# Fitting a helical minibinder to a cyclic nucleotide-binding domain protein

How can a small protein cover a long, largely hydrophobic surface while also satisfying the polar groups scattered along it? That is the problem at this site on a cyclic nucleotide-binding domain-containing protein from Epsilonproteobacteria. Nonpolar side chains on its helices need shelter from water, while nearby charges and exposed backbone need partners or access to solvent.

Target sequence, possibly one domain of the full protein: MKNPLFEGLNEEEEQSFLSIFTKKEISKGQAIKKEGEHLKKGFLLESGELLVKKHSSDGEMEVATISDSSVFFSLTCLVDRSNSLTTVEAKKDSVILEVSQKDFFAFCQKNPEIGVKVLKNATLLLAKFLRNSDEKIVQMYKTLEEVL

Starting binder sequence: DEEFDEDDEDEEEEFEEILEDLKDFFESIEEFIKKREKLIKKYVKKIKQIKKKLKKSKGSNSKSGKKIRKKLKKLAKQLKEIIQMKNLASALL

The predicted pose of the binder on its target:
């Protein structure tokens, strides 16, 4: 199955888009970005596993895992504002692809048809993710009703 | 000189529109995350209350208590999933 981020792109278009990324090897425990950090970059997970961390309002550490390869993350830092919402670090040795805001927009200015497809796909993936979360909430509500 | 390239300009305009829609969508996702944080706190509190109530009635409803404990484990697992999805949404942003 093709990476859904590249839906509608042929192989040449996909490779052209990926060519603006820099590959980085990240050792277990090494941070890719830190909560509150000012950066203008986006990232793709090529291989490995990432740990997402965020402090809750009461100081507890909230965690999640990115393990799906080719996940495009940190989109607000890439296209909008630069303050990172989370800390992301390698849970095990990983390889990421990194792109600067400048290089991303320069590419999309030169290749707007590719840029449109990639951003539409990214938006669709985020929307599907939120819809899946809503479905889980409904199931959780049903389970609670069974206990009350 | 004779070429008329409306397609390039139309796609550049479409890109700017999609970019702006995505930025607006980020705000909606941030509101979604905040609503999830409130919901999660509410359910953590409810699960704790049910567990406390079940402890106070230990032994009185062994069959009924076993069913409630099983469903509490399922509920805790579902809540953990929601928490992980909320935290992951923050990272994707």
């Amino acid at each position: 199955m093709k990476n859904p981020l590249f839906e509608g792109l042929n192989e040449e278009e996909e490779q052209s888009f990926l060519s603006i990324f820099t590959k980085k090897e990240i050792s277990k425990g090494q941070a890719i970005k830190k909560e509150g950090e000012h950066l203008k970059k986006g990232f793709l997970l090529e291989s490995g596993e990432l740990l997402v961390k965020k402090h809750s309002s009461d100081g507890e550490m909230e965690v999640a895992t990115i393990s799906d390869s080719s996940v495009f993350f940190s989109l607000t830092c890439l296209v909008d504002r630069s303050n990172s919402l989370t800390t992301v670090e390698a849970k095990k040795d990983s390889v990421i692809l990194e792109v600067s805001q400048k290089d991303f927009f320069a590419f999309c200015q030169k290749n707007p048809e590719i840029g449109v497809k990639v951003l539409k796909n990214a938006t669709l993936l985020l929307a599907k993710f939120l819809r899946n979360s809503d479905e889980k909430i409904v199931q959780m509500y049903k389970t609670l009703e069974e206990v009350l | 000189d004779e070429e008329f390239d409306e397609d390039d300009e139309d796609e550049e305009e479409e890109f700017e529109e999609i970019l702006e829609d995505l930025k607006d969508f980020f705000e909606s996702i941030e509101e979604f995350i905040k609503k999830r944080e409130k919901l999660i706190k509410k359910y953590v509190k409810k699960i704790k209350q049910i567990k406390k109530k079940l402890k106070k009635s230990k032994g009185s409803n062994s069959k009924s208590g076993k069913k409630i404990r099983k469903k509490l484990k399922k509920l805790a697992k579902q809540l953990k999933e929601i928490i992980q999805m909320k935290n992951l949404a923050s990272a994707l942003l």

The binder has 93 residues and meets the target with two helices. Each variant is built on the current lead, the best design so far, and compared with it. All structures and binding outcomes here are computed predictions, and none has been tested by experiment.

## 1. Y43F

The predicted effect of Y43F is positive. Tyr43, in the binder's first helix, rests against the target's Met140 and Leu144. Phe43 keeps those partners and also reaches Ile137 and Tyr141, although binder Lys41 loses its hydrogen bond to target Ser57. The swap removes only a hydroxyl, which probably lets the ring settle into this nonpolar patch without burying an unpaired polar group. This variant becomes the current lead.

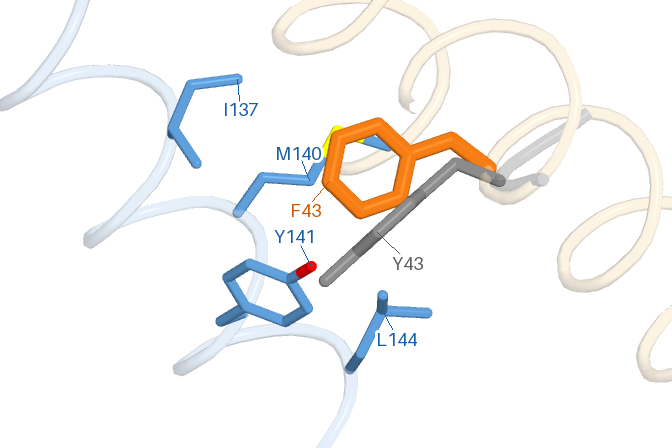
Y43F beside target Ile137, Met140, Tyr141 and Leu144, with the old side chain in gray, the new one in orange and target residues in blue. Dashes in these pictures mark polar contacts in a single prediction; the text counts only contacts that most of the models share.

## 2. L88F

With L88F, the variant scores below the current lead. Leu88, in the binder's second helix, lies against target Ala64, Ile66 and Phe129. The larger ring retains Ile66 and Phe129 but trades Ala64 for Val71, and far away binder Glu12 picks up target Pro112. Both side chains are hydrophobic and both find nonpolar partners, so the contacts do not clearly explain the loss. Leu88 stays.

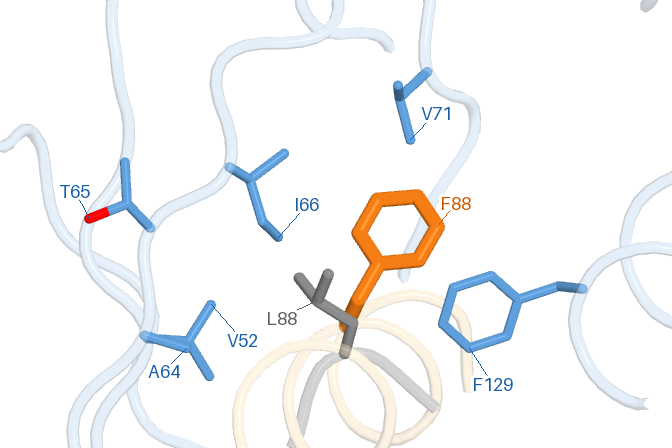
L88F among target Val52, Ala64, Thr65, Ile66, Val71 and Phe129.

## 3. R36Y

R36Y brings a predicted loss. Arg36, in the first helix, hydrogen-bonds to target Ser133, forms a salt bridge with Asp134 and leans on Ile137. Tyrosine still touches Ser133 and Ile137 and hydrogen-bonds to Asp134, including its backbone, but it carries no charge. Nearby, binder Phe25 loses target Leu130 and binder Phe32 loses Ser133. A flexible cation seems to suit this acidic spot better than a rigid, neutral ring, and Arg36 is kept.

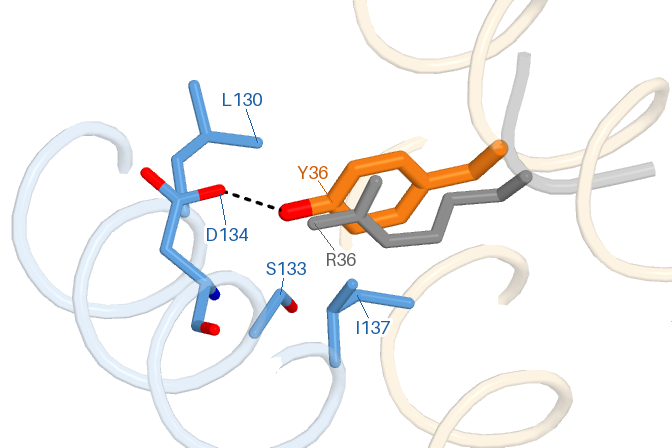
R36Y with target Leu130, Ser133, Asp134 and Ile137.

## 4. F26L+F32E

The predicted effect of F26L+F32E is neutral. Both swaps remove rings from the first helix. Phe26 spans target Leu75, Thr76, Val79 and Asp80, whereas leucine reaches only Leu75 and Thr76. Glu32 keeps the contact that Phe32 makes with target Leu130 but gives up Ser133.

The neighbors rearrange: binder Leu22 gains target Val79, and binder Ile29 and Arg36 gain contacts with Leu130, while binder Phe25 and Glu14 lose some packing. These shifts may offset one another, though the effects of the two swaps cannot be separated. Neither is carried forward.

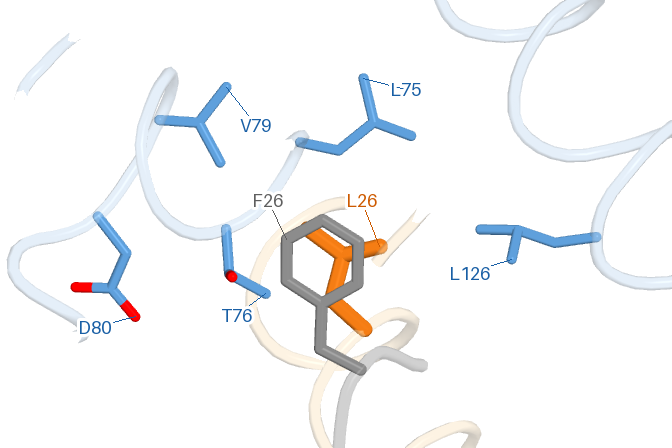
F26L with target Leu75, Thr76, Val79, Asp80 and Leu126.

## 5. I68T+A89I

I68T+A89I gives a predicted gain. Both positions are in the second helix. Residue 68 only grazes target Val147, whether it is isoleucine or threonine. Ala89 touches target Phe129, and the bulkier Ile89 extends to Leu130 as well. Elsewhere, binder Ile29 gains Leu130 and binder Glu81 settles against target Lys136, while binder Met85 loses target Asn132.

Filling nonpolar space beside Phe129 and Leu130 is a plausible explanation, but neither swap is tested alone, so the gain belongs to the pair. Both join Y43F in the current lead.

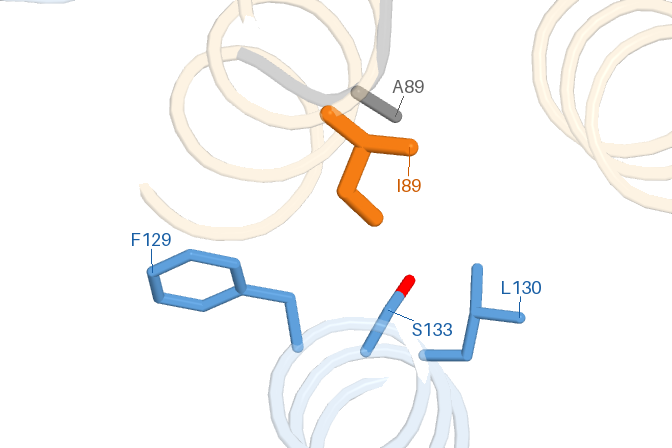
A89I beside target Phe129, Leu130 and Ser133.

## 6. E17K

E17K scores level with the current lead. The swap reverses a charge in the first helix, but neither glutamate nor lysine has a lasting contact with the target, which probably explains the indifference. Binder Leu79 loses its contact with target Met140, a distant change with no evident cost. Glu17 remains.

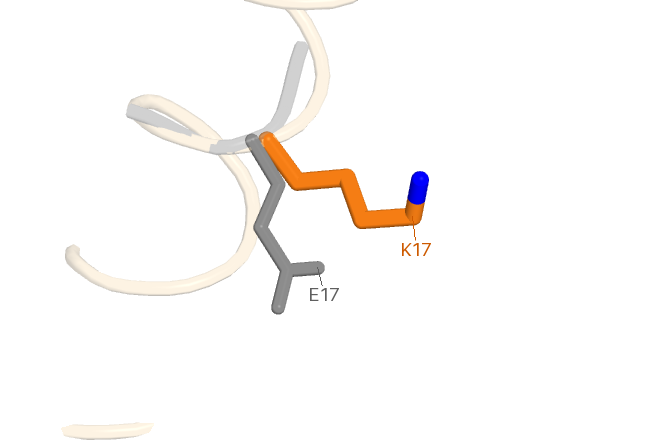
E17K, with no target residue near enough to be drawn.

## 7. E12D+S90L

For E12D+S90L, there is no appreciable predicted change. Glu12, in the first helix, has no persistent target partner, and the shorter aspartate merely brushes Gln109 and Pro112. In the second helix, Ser90 lightly touches target Lys54, Leu85 and Thr86, and leucine makes firmer contact with Lys54 and Leu85. Added hydrophobic bulk may be worth little beside a charged residue that favors water. The pair is set aside.

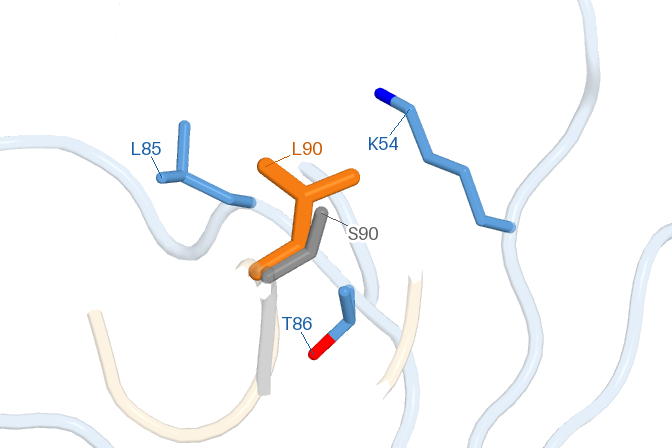
S90L with target Lys54, Leu85 and Thr86.

## 8. L88F

Repeated on the current lead, which now includes Thr68 and Ile89, L88F has a neutral predicted effect. Here the only steady target partner of Leu88 is Phe129, and the same is true of Phe88. The loss seen in variant 2 does not recur, so the swap's effect may depend on the surrounding sequence. In neither setting does the ring help, and Leu88 is retained.

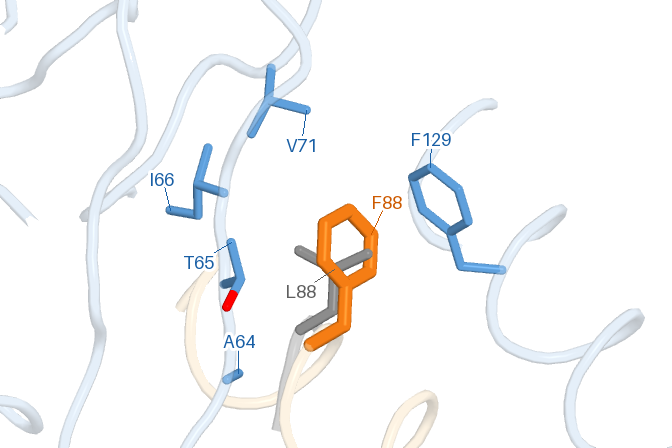
L88F with target Ala64, Thr65, Ile66, Val71 and Phe129.

## 9. F4Y+M85F

The predicted effect of F4Y+M85F is negative. Position 4, early in the first helix, makes no regular target contact with either ring. Met85, in the second helix, lies on target Phe129 and Ser133, and phenylalanine adds the polar Asn132 and Lys136.

Meanwhile, the binder's first helix loses packing: Phe15 from target Phe105, Phe25 from Ala127 and Phe32 from Ser133. A stiff ring replacing a pliable methionine may nudge that helix out of place, though F4Y cannot be ruled out as a cause. Both swaps are dropped.

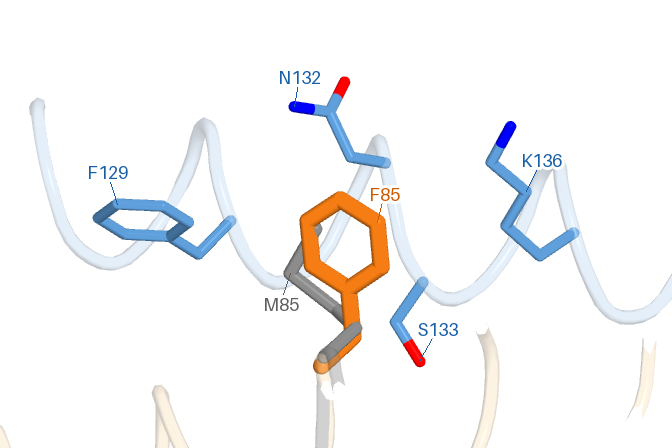
M85F with target Phe129, Asn132, Ser133 and Lys136.

## 10. N87V

N87V scores about the same as the current lead. Asn87, in the second helix, only skims the target around Val52 and Val63. Valine sits more firmly on Val52, Glu62, Val63 and Ala64. Binder Glu37, Lys41 and Ser90 also gain contacts with target Ser57, Asp58 and Lys54, respectively, while binder Ile18 loses target Val116. The contacts alone do not explain why this yields no gain, though valine's modest helix propensity could be a cost. Asn87 stays.

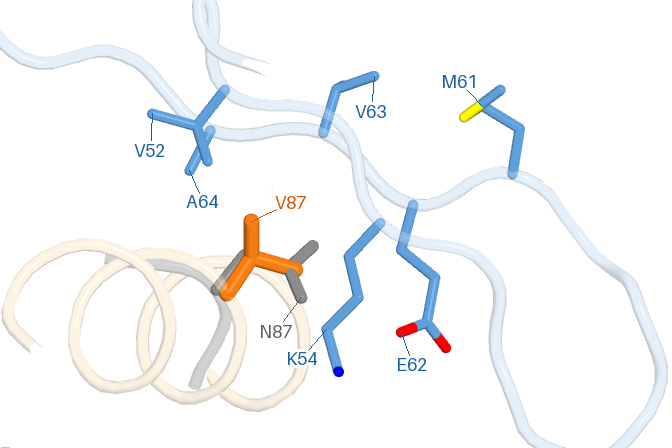
N87V beside target Val52, Lys54, Met61, Glu62, Val63 and Ala64.

## 11. L88M

Neither a gain nor a loss is predicted for L88M. Methionine keeps leucine's contact with target Phe129 and stretches to Ile66. Elsewhere, binder Gln84 meets target Ala64 and binder Lys41 forms a salt bridge with target Asp58, but binder Glu37 comes close to the like-charged target Glu62. In this background, position 88 appears to accept several hydrophobic shapes without rewarding extra reach. The current lead is unchanged.

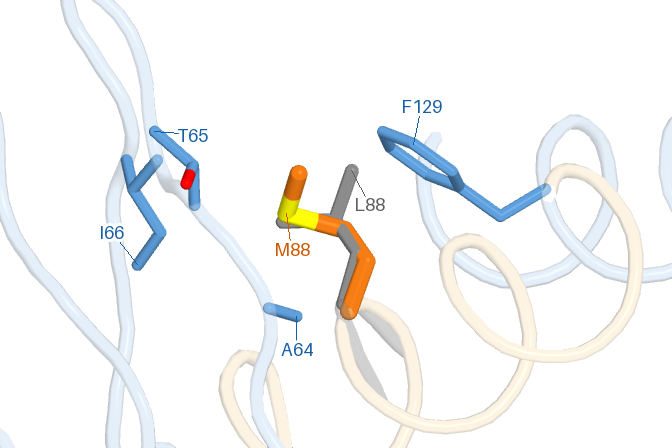
L88M with target Ala64, Thr65, Ile66 and Phe129.

## 12. E11F

The variant carrying E11F is on a par with the current lead. Glu11, near the start of the first helix, touches target Pro112, and phenylalanine touches both Pro112 and Glu113. At this end of the interface, the ring probably stays too exposed to gain much from burial. The swap is not adopted.

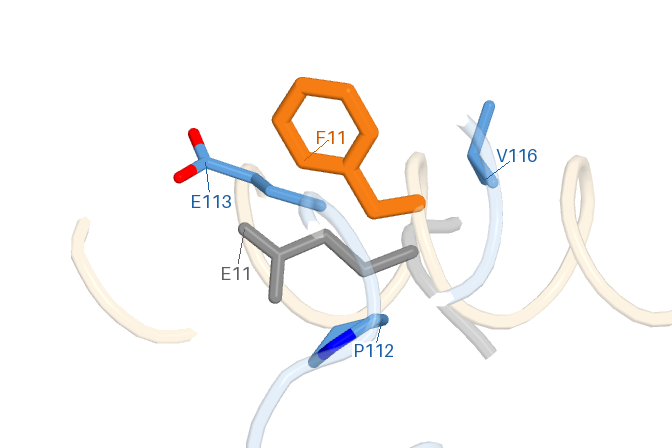
E11F near target Pro112, Glu113 and Val116.

## 13. I83P

I83P produces a large predicted loss. Ile83 has no stable target contact, yet with proline in its place the complex can no longer be modelled with confidence, so no new contacts can be trusted. Proline lacks the amide hydrogen needed for helical hydrogen bonding and tends to kink a helix. Here it likely disrupts the part of the second helix that presents Ile82, Met85 and the binder's C-terminal residues to the target. Ile83 is kept.

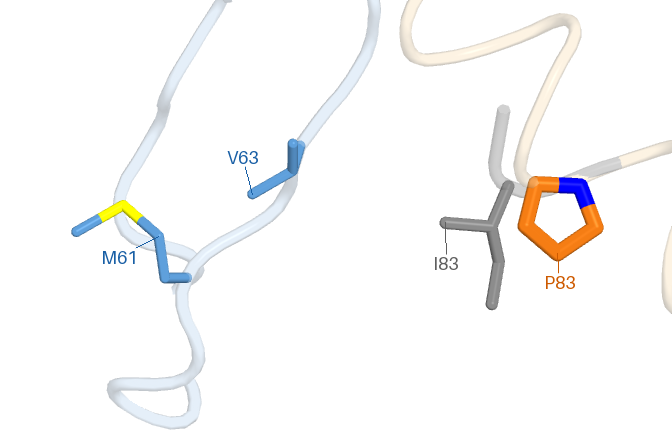
I83P near target Met61 and Val63.

## 14. K74Q+L88F

K74Q+L88F leaves the prediction essentially unchanged. Lys74, in the second helix, rests on target Thr143, and glutamine keeps that contact while adding a hydrogen bond. Phe88 reaches target Ile66 and Val71 as well as leucine's partner Phe129, while binder Glu81 loses its packing against target Lys136.

Since L88F alone is neutral on this lead, K74Q probably contributes little too. Its hydrogen bond may simply replace one to water. Neither swap is retained.

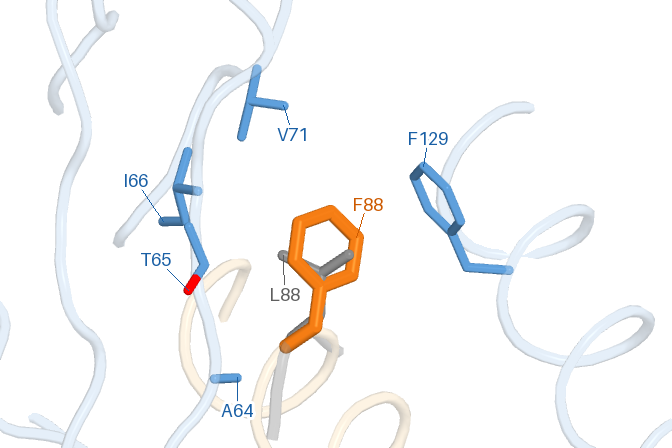
L88F, made together with K74Q, among target Ala64, Thr65, Ile66, Val71 and Phe129.

## 15. I50L

The predicted effect of I50L is negligible. Ile50, in the first helix, sits against target Val147, and leucine does the same. The two side chains match in size and are both hydrophobic, and this end of the site seems insensitive to where they branch. Ile50 stays.

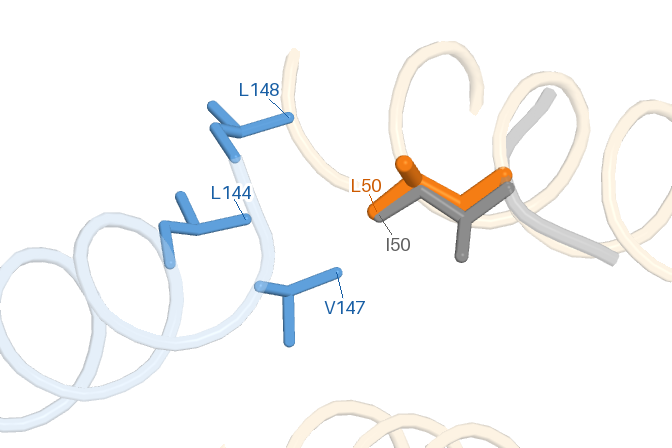
I50L beside target Leu144, Val147 and Leu148.

## The resulting design

The best design overall is variant 5, which carries Y43F+I68T+A89I. It scores far above the starting binder, and its interface is predicted with confidence.

Final binder sequence: DEEFDEDDEDEEEEFEEILEDLKDFFESIEEFIKKREKLIKKFVKKIKQIKKKLKKSKGSNSKSGKKTRKKLKKLAKQLKEIIQMKNLISALL

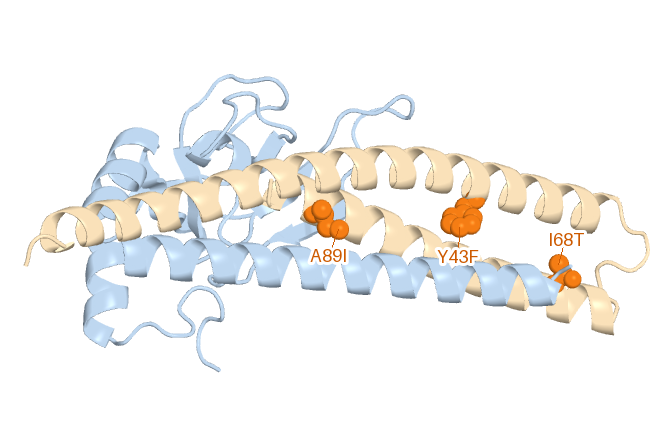
The whole final complex, with the target in pale blue, the binder in pale orange and the side chains that differ from the start as orange spheres.

## What this target wants from a binder

The predictions favor a long run of well-fitted hydrophobic side chains. In the binder's first helix, Phe15, Ile18 and Leu19 cover the target patch around Phe105, Val116 and Leu119, while Phe25 and Ile29 cover Leu126 and Leu130. In the second, Leu75, Leu79 and Ile82 gather around target Met140. At the binder's tip, Ala91, Leu92 and Leu93 make backbone hydrogen bonds along target Ser74, Leu75 and Thr76. These positions are never varied, so their importance is inferred from the modelled contacts.

Among the tested binder positions, the predictions favor phenylalanine over tyrosine at 43, facing target Ile137, Met140, Tyr141 and Leu144. They favor isoleucine at 89, against Phe129 and Leu130, with the caveat that it is tested only alongside Thr68. Position 36 does better with arginine, which pairs with target Asp134, than with tyrosine. Leucine suffices at 88, and flexible methionine looks the safer choice at 85.

The predictions argue against proline within the second helix, even at a position that does not touch the target, and against giving up the charge pair at Asp134. They also offer no reward for simply adding contacts at binder positions 11, 87, 88 or 90. New packing appears most useful where it fills nonpolar space and leaves its neighbors seated.